The target was the gliding motility lipoprotein GldH from Bacteroidaceae: MKLLKLFSLSIITVLLTGCENNPTVFHRYQAIPIQGWKRKDTLSFTIPDTLTGNRYELEIGLRHTEMYPYRDLWIALIHPLDSFPPDTFHVELASSKGDWKGKGNAGSLYQYALSVGNITLTSADTLLQLVQVMKDSCLQGITDAGIRLSFTSRINTQKDKQQDSKSPKR

The starting design was a 78-residue helical minibinder: SEAREMMFEILYAHADALIALHEAGLDKDSDAYKELMKKLDEIGEYAAKQPYSPELVKEIKELLEKVKKEIAEAAAAQ

A model of the two together, with the target as the first chain:
């Protein structure tokens, strides 16, 4: 019945308070096919077993084009095979005025990252998956999605505002 | 697997519920809220009719109860 404990993990809250200077322990992006992000097509992230059995701050990262047709994205995080419940997040990629919140580059590609609270990985959680939960059967305009895990130290709250610039890799 | 497809159905029903609550600002007396709860109950009834193990049916129903509780709490907080 260990699955019931995994089923209690549901995060609806988006809290973005202050800057945190927490070391990154996992940071990966997966590319989405140019044809689009189909429903039920999961992006998989293999978690090293040295990181399981612990609690982390979770950040969702997204890269999208100007042609993304919505202001928001609903995305779910799925724990390992047939595990429930998913954590479902509402990501606002544009302000109410329609301006993209992410950093744009010369190619009109925007990168946005959002802290979505904390996640506890059980010793069995070696695979995390992202899936889009919009109503579109094939969602256009999202080019990459990623996960960043960092330590949850509350003593050091200072944080470099650069995203993905100096993070340890792999 | 058939269990994985059932879990996706529950996932999408839950997400549809959360999106509807966010867009409409629904309360628990609204027709939209009642329709969402009915949809979740129908998933549980469907699962109970499948040739699933008793343990799997129990897990699906427990998940559905947790999802319904989360939606009810979110609706009450708005």
């Amino acid at each position: 019945m260990k699955l019931l404990k995994l089923f209690s993990l549901s995060i609806i809250t988006v809290l973005l308070t202050g800057c945190e200077n927490n070391p990154t322990v996992f940071h990966r992006y997966q590319a989405i096919p140019i044809q689009g992000w189909k429903r039920k097509d999961t992006l998989s992230f293999t978690i090293p077993d040295t990181l399981t059995g612990n609690r982390y701050e979770l950040e969702i990262g997204l890269r999208h084009t100007e042609m993304y047709p919505y202001r928001d994205l609903w995305i779910a995080l799925i724990h390992p095979l047939d595990s429930f419940p998913p954590d479902t997040f509402h990501v606002e990629l544009a302000s109410s005025k329609g301006d993209w919140k992410g950093k744009g580059n010369a190619g009109s590609l925007y990168q946005y990252a959002l802290s979505v609270g904390n996640i506890t990985l059980t010793s069995a959680d070696t695979l995390l998956q992202l899936v889009q939960v919009m109503k579109d059967s094939c969602l256009q305009g999202i080019t990459d999605a990623g996960i960043r895990l960092s330590f949850t130290s509350r003593i050091n709250t200072q944080k470099d505002k650069q995203q993905d610039s100096k993070s340890p890799k792999r | 697997s058939e269990a994985r497809e059932m879990m996706f159905e529950i996932l999408y029903a839950h997400a549809d519920a959360l999106i509807a609550l966010h867009e409409a600002g629904l309360d628990k007396d609204s027709d939209a809220y009642k329709e969402l709860m009915k949809k979740l109950d129908e998933i549980g009834e469907y699962a109970a009719k499948q040739p699933y193990s008793p343990e799997l049916v129990k897990e699906i129903k427990e998940l559905l109860e947790k999802v319904k509780k989360e939606i009810a709490e979110a609706a009450a907080a708005q």

The site comprised target strands bearing W74, A76, I78, T88, H90, V131 and Q132, together with loop residues including R39, K40, T42, P85, P86 and V133. The binder met it mainly through helix 1. There, F8 lay against target K40, T42 and I78, L11 against A76, I78, F84, P86 and V131, and Y12 and A15 against V133. Binder L18, I19 and H22 gathered around target W74, and binder E5 formed a salt bridge with target K40. All structures and binding effects described here were predicted by computation, and none was measured.

Step 1 introduced G44Y in helix 2, and the modelled interaction became stronger. Neither the glycine nor the tyrosine held a steady contact with the target, but the binder shifted, and its V67 came to rest on target P85. The benefit may have been indirect, since replacing glycine can stiffen a helix and a large ring can alter how helices pack. G44Y was carried forward.

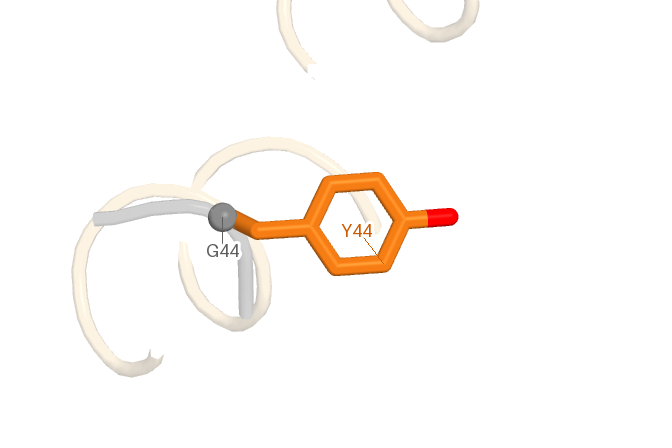
G44Y, with the old binder laid onto the new pose and the old side chain gray and the new one orange; target residues are blue in close-ups, though none is near enough to appear here. Only one of the repeated predictions is pictured each time, with dashes for its possible hydrogen bonds; the text counts only contacts that most of the models share.

In step 2, F8Y weakened the modelled interaction relative to the best design so far. The binder's phenylalanine had touched target K40 and T42, whereas the tyrosine retained only T42. The added hydroxyl made no hydrogen bond to the target and may have pushed the ring away from K40. F8 was retained.

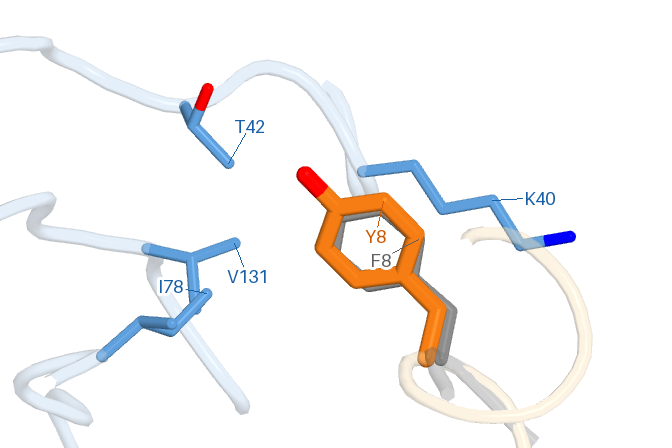
F8Y, shown with target K40, T42, I78 and V131.

Step 3, E9K, left the modelled interaction essentially unchanged. Binder E9 had only grazed target K40, and the lysine had no lasting contact, although binder E70 now touched target P85. Tolerance of a charge reversal suggested that this glutamate contributed little. The substitution was not kept.

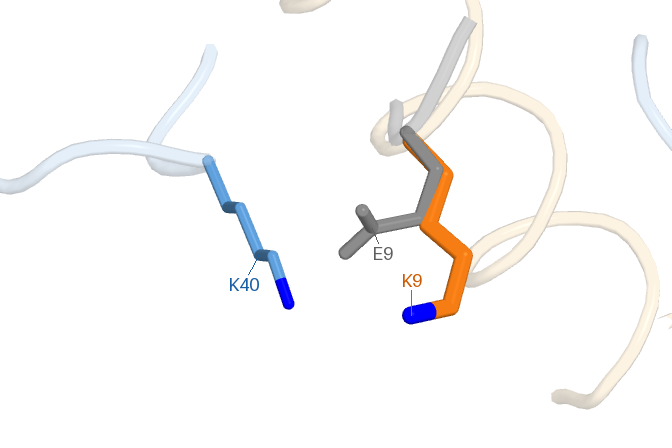
E9K, shown with target K40.

Step 4 combined Y12F/K66I and made the modelled interaction much weaker, with no reliable placement of the binder. Y12 had lain against target R39 and V133 while hydrogen bonding to the backbone of K40 and Q132. K66, in helix 3, had merely brushed target F84 and P85. Phenylalanine lacks the hydroxyl needed for such hydrogen bonds, making Y12F the likelier cause, but neither substitution was tested alone. Both were discarded.

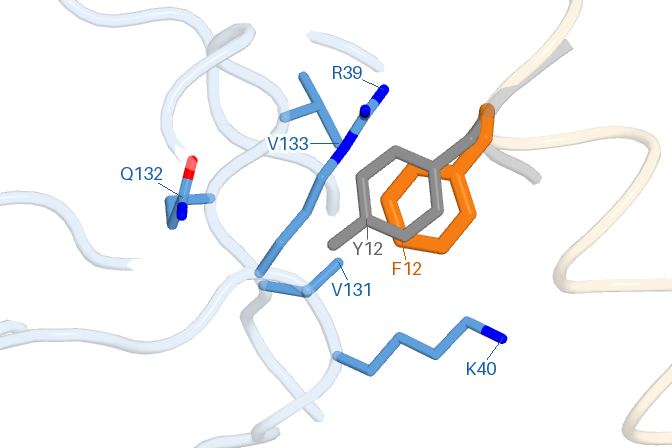
Y12F, shown with target R39, K40, V131, Q132 and V133.

With L11K/Y12Q in step 5, the modelled interaction weakened sharply, and no binding position could be assigned with confidence. Binder L11 had sat among target I78, F84, P86 and V131, a nonpolar setting in which a charged lysine would be costly to bury. Glutamine at position 12 could still form hydrogen bonds in principle, but lacked the reach and flat face of tyrosine. Either substitution could have been responsible, and the pair was dropped.

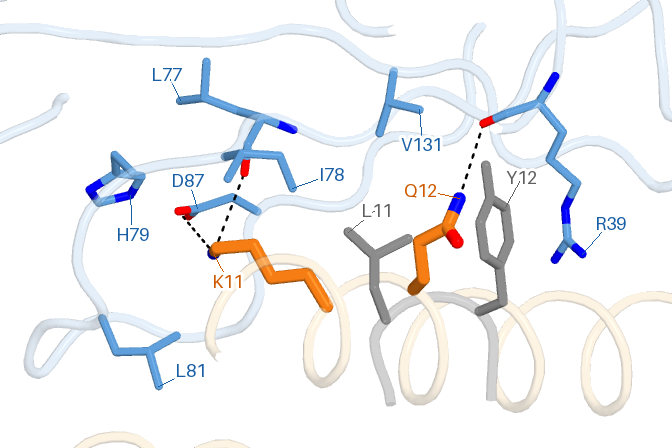
L11K/Y12Q, shown with target residues including R39, I78 and V131.

Step 6 made L11I alone and gave a much weaker modelled interaction. The leucine's contacts with target I78, F84, P86 and V131 gave way to an uncertain placement of the whole binder. Isoleucine matches leucine in size and hydrophobicity, but branches closer to the backbone and is less favorable in a helix. This position therefore appeared to depend on shape as well as nonpolar character, and L11 stayed.

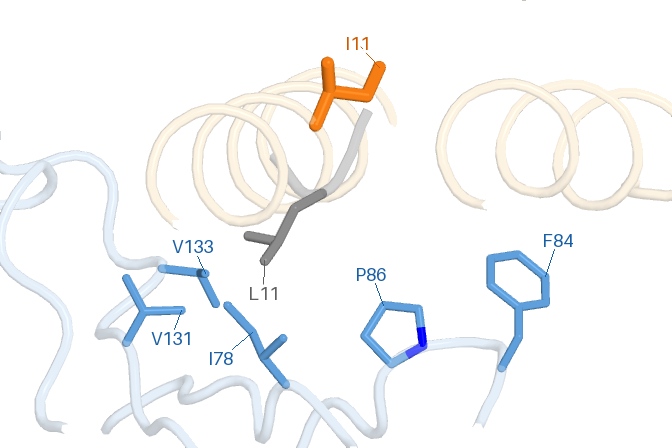
L11I, shown with target I78, F84, P86, V131 and V133.

In step 7, A3K/L63I strengthened the modelled interaction. Binder position 3, near the start of helix 1, had no steady target contact as either residue, and position 63 in helix 3 touched target F84 both before and after. These contacts did not explain the gain, nor could it be assigned to one substitution. Both joined G44Y in the best design so far.

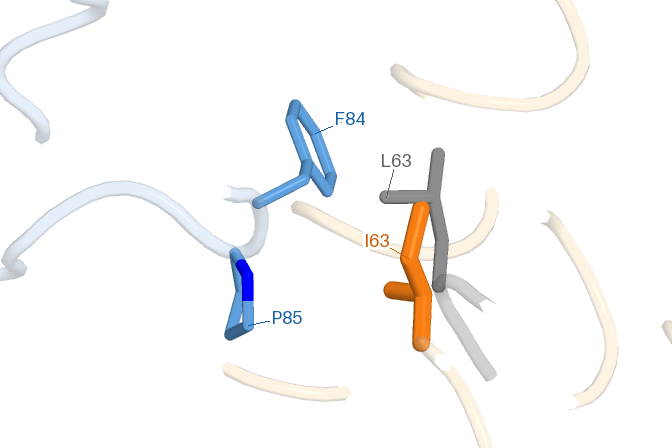
L63I, shown with target F84 and P85.

Step 8 paired L11K/K66R, and the modelled interaction became far weaker. Binder L11 had been reaching target A76, I78, F84, P86 and V131, of which the lysine kept only P86. K66 had rested on target P85, whereas the arginine just skimmed F84, and binder H14 and V67 also lost their hold on P85. Withdrawal from the hydrophobic patch fitted the earlier results at position 11, although K66R may have contributed. Neither was kept.

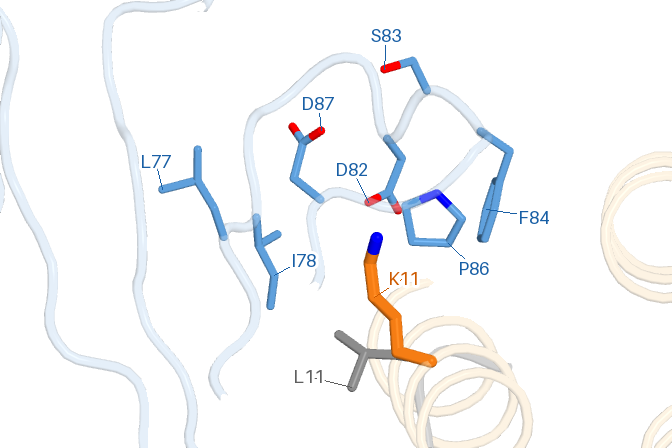
L11K, shown with target residues including I78, F84, P86 and D87.

Step 9, I19K, produced a much stronger modelled interaction. The binder's lysine lay against target W74, as the isoleucine had, but the binder as a whole shifted. Its M7 moved from target F84 to I78 and P86, its F8 gained V131 and gave up T42, and its I10 left F84. Lysine can lay its aliphatic chain along a tryptophan ring while keeping its charge exposed, and may also form a cation–π interaction. That chemistry, the reseating of helix 1 on the hydrophobic strand residues, or both could account for the gain. I19K was carried forward.

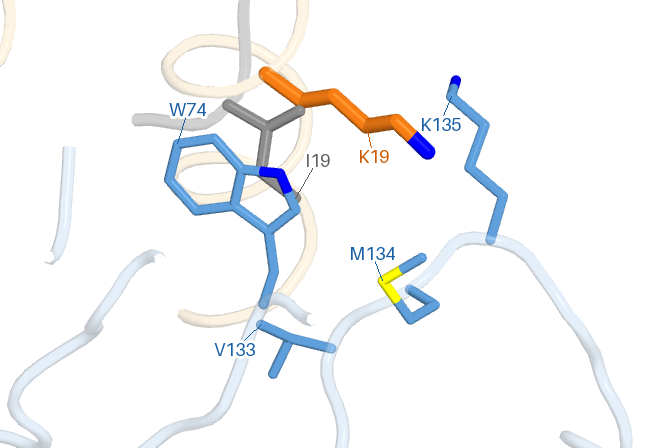
I19K, shown with target W74, V133, M134 and K135.

A48R, in step 10, left the modelled interaction weaker. This helix 2 position touched target P85 as either alanine or arginine, so no lost contact explained the result. A long, charged side chain may have been harder to accommodate beside the proline than a methyl group. A48 was retained.

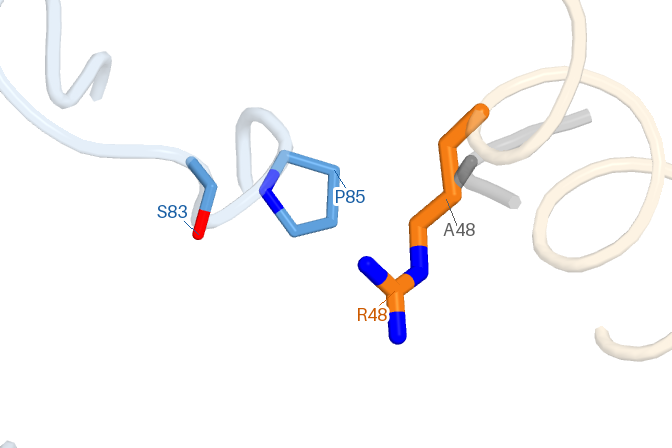
A48R, shown with target S83 and P85.

Step 11 introduced F8N, which greatly weakened the modelled interaction. Binder F8 had by then spanned target K40, I78 and V131, and with asparagine the binder had no dependable position. A short polar amide probably could not cover the nonpolar surface that the ring had buried. Together with F8Y, this pointed to a preference for a large side chain without a polar tip, and F8 stayed.

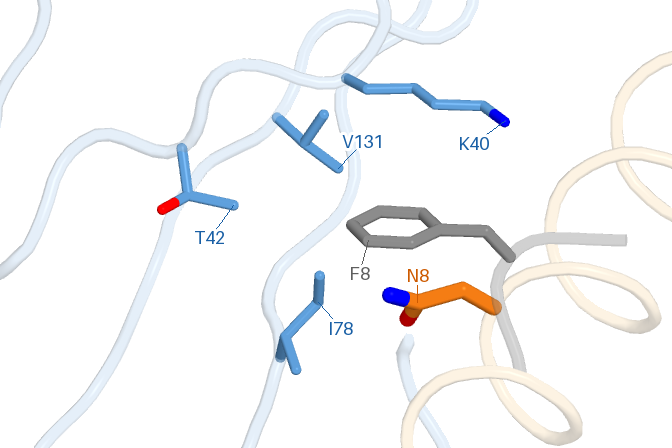
F8N, shown with target K40, T42, I78 and V131.

In step 12, A15N also made the modelled interaction much weaker. The binder's alanine had touched target V133, and the asparagine kept that contact, reached W74 and hydrogen bonded to the V133 backbone. Elsewhere, binder L18 lost target T88, while binder M7 and Y52 met target F84. The larger polar side chain may have crowded a close approach between helix and target, at a cost that the hydrogen bond did not repay. It was not kept.

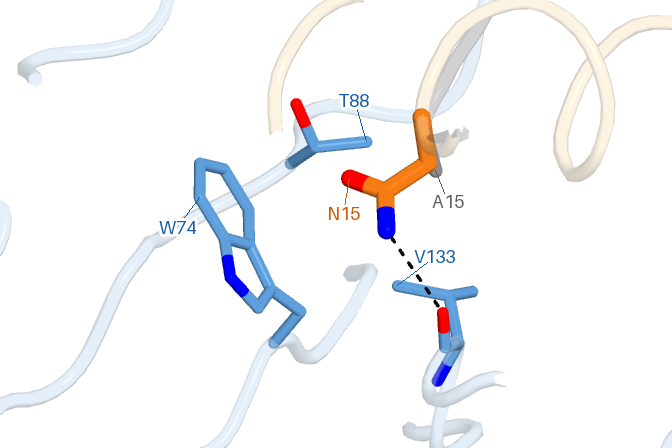
A15N, shown with target W74, T88 and V133.

Step 13 combined E9V/D16S in helix 1, and the modelled interaction was far weaker. Binder E9 and D16 had been only in glancing contact with target K40 and K135, respectively. Afterwards the binder adopted a different pose, with V9 against target R39 and S16 lacking any steady partner. Removing both acids may have reduced attraction to these basic loops, and valine and serine both favor helices only weakly. Because E9K had been tolerated, loss of the charge at position 9 alone was an unlikely explanation, but the two effects were not separated. The pair was discarded.

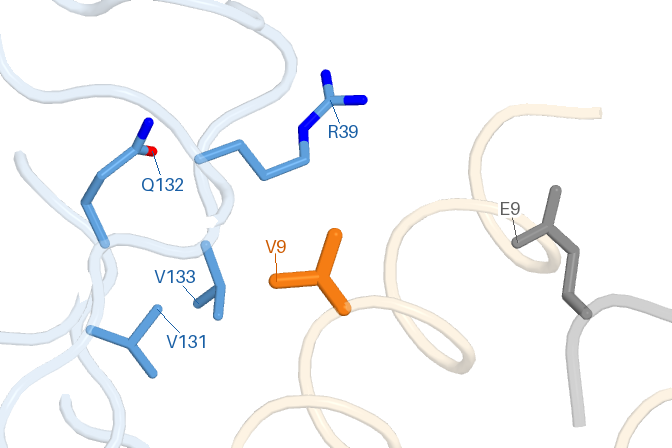
E9V, with the old binder laid onto the new pose, shown with target R39, V131, Q132 and V133.

D41E, in step 14, made no appreciable difference to the modelled interaction. Binder D41 in helix 2 had formed a salt bridge with target R170, which the longer glutamate did not maintain. R170 was the last residue of a highly polar tail, and a bridge to such a probably mobile partner may have been worth little. D41 was retained.

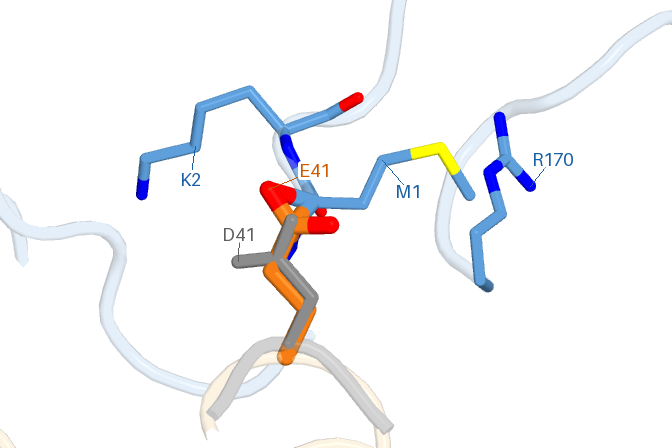
D41E, shown with target M1, K2 and R170.

Step 15, M37W, left the modelled interaction about as strong as before. Binder M37, also in helix 2, had lain against target R170, whereas the tryptophan found no steady contact. This again suggested that the target's tail added little, and the substitution was not adopted.

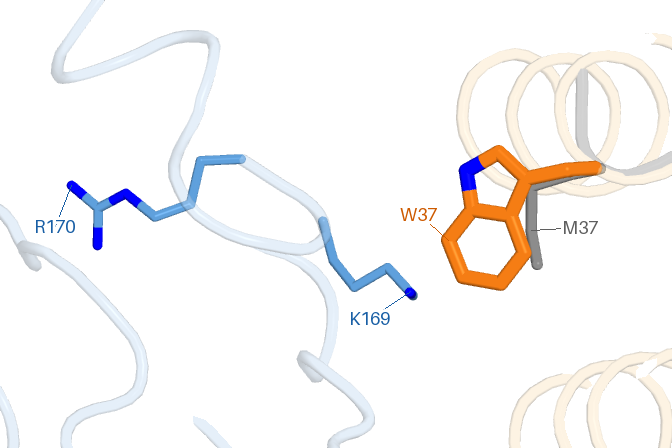
M37W, shown with target K169 and R170.

The best design overall was that of step 9, which carried A3K/I19K/G44Y/L63I: SEKREMMFEILYAHADALKALHEAGLDKDSDAYKELMKKLDEIYEYAAKQPYSPELVKEIKEILEKVKKEIAEAAAAQ

Its modelled interaction was much stronger than that of the starting design, and its interface was predicted with confidence. In this complex, binder Y44 lay against target P85 and hydrogen bonded to the backbone of P86, contacts it had lacked when first introduced.

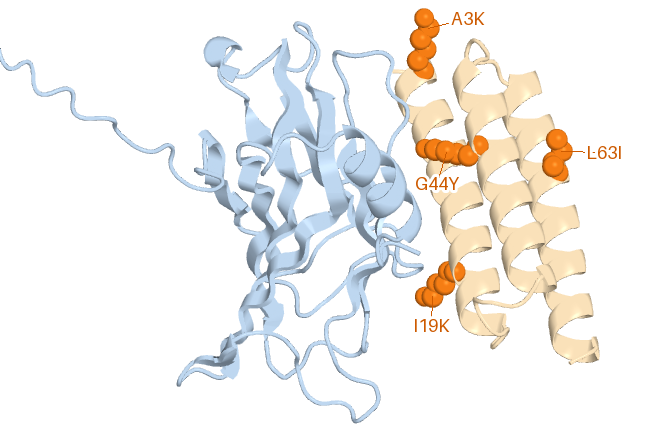
The whole final complex, with the target pale blue, the binder pale orange and side chains that differ from the start as orange spheres.

Overall, the predictions favored a binder whose first helix carried the interface through phenylalanine at position 8 against target K40, I78 and V131, leucine at 11 against A76, P86 and V133, and a small alanine at 15 against V133. Tyrosine at 12, bonded to the backbone of target K40 and Q132, also appeared important, although it was only changed in paired substitutions. Lysine was preferred to isoleucine at 19, beside target W74, and tyrosine at 44 with alanine at 48 suited target P85. The predictions disfavored polar groups at 8 and 15, β-branching or probably charge at 11, arginine at 48, and the joint replacement of the acids at 9 and 16 with valine and serine. Contacts with target R170 could each be lost with little predicted cost, so the surface to preserve was the largely hydrophobic one formed by target W74, I78, P86, V131 and V133.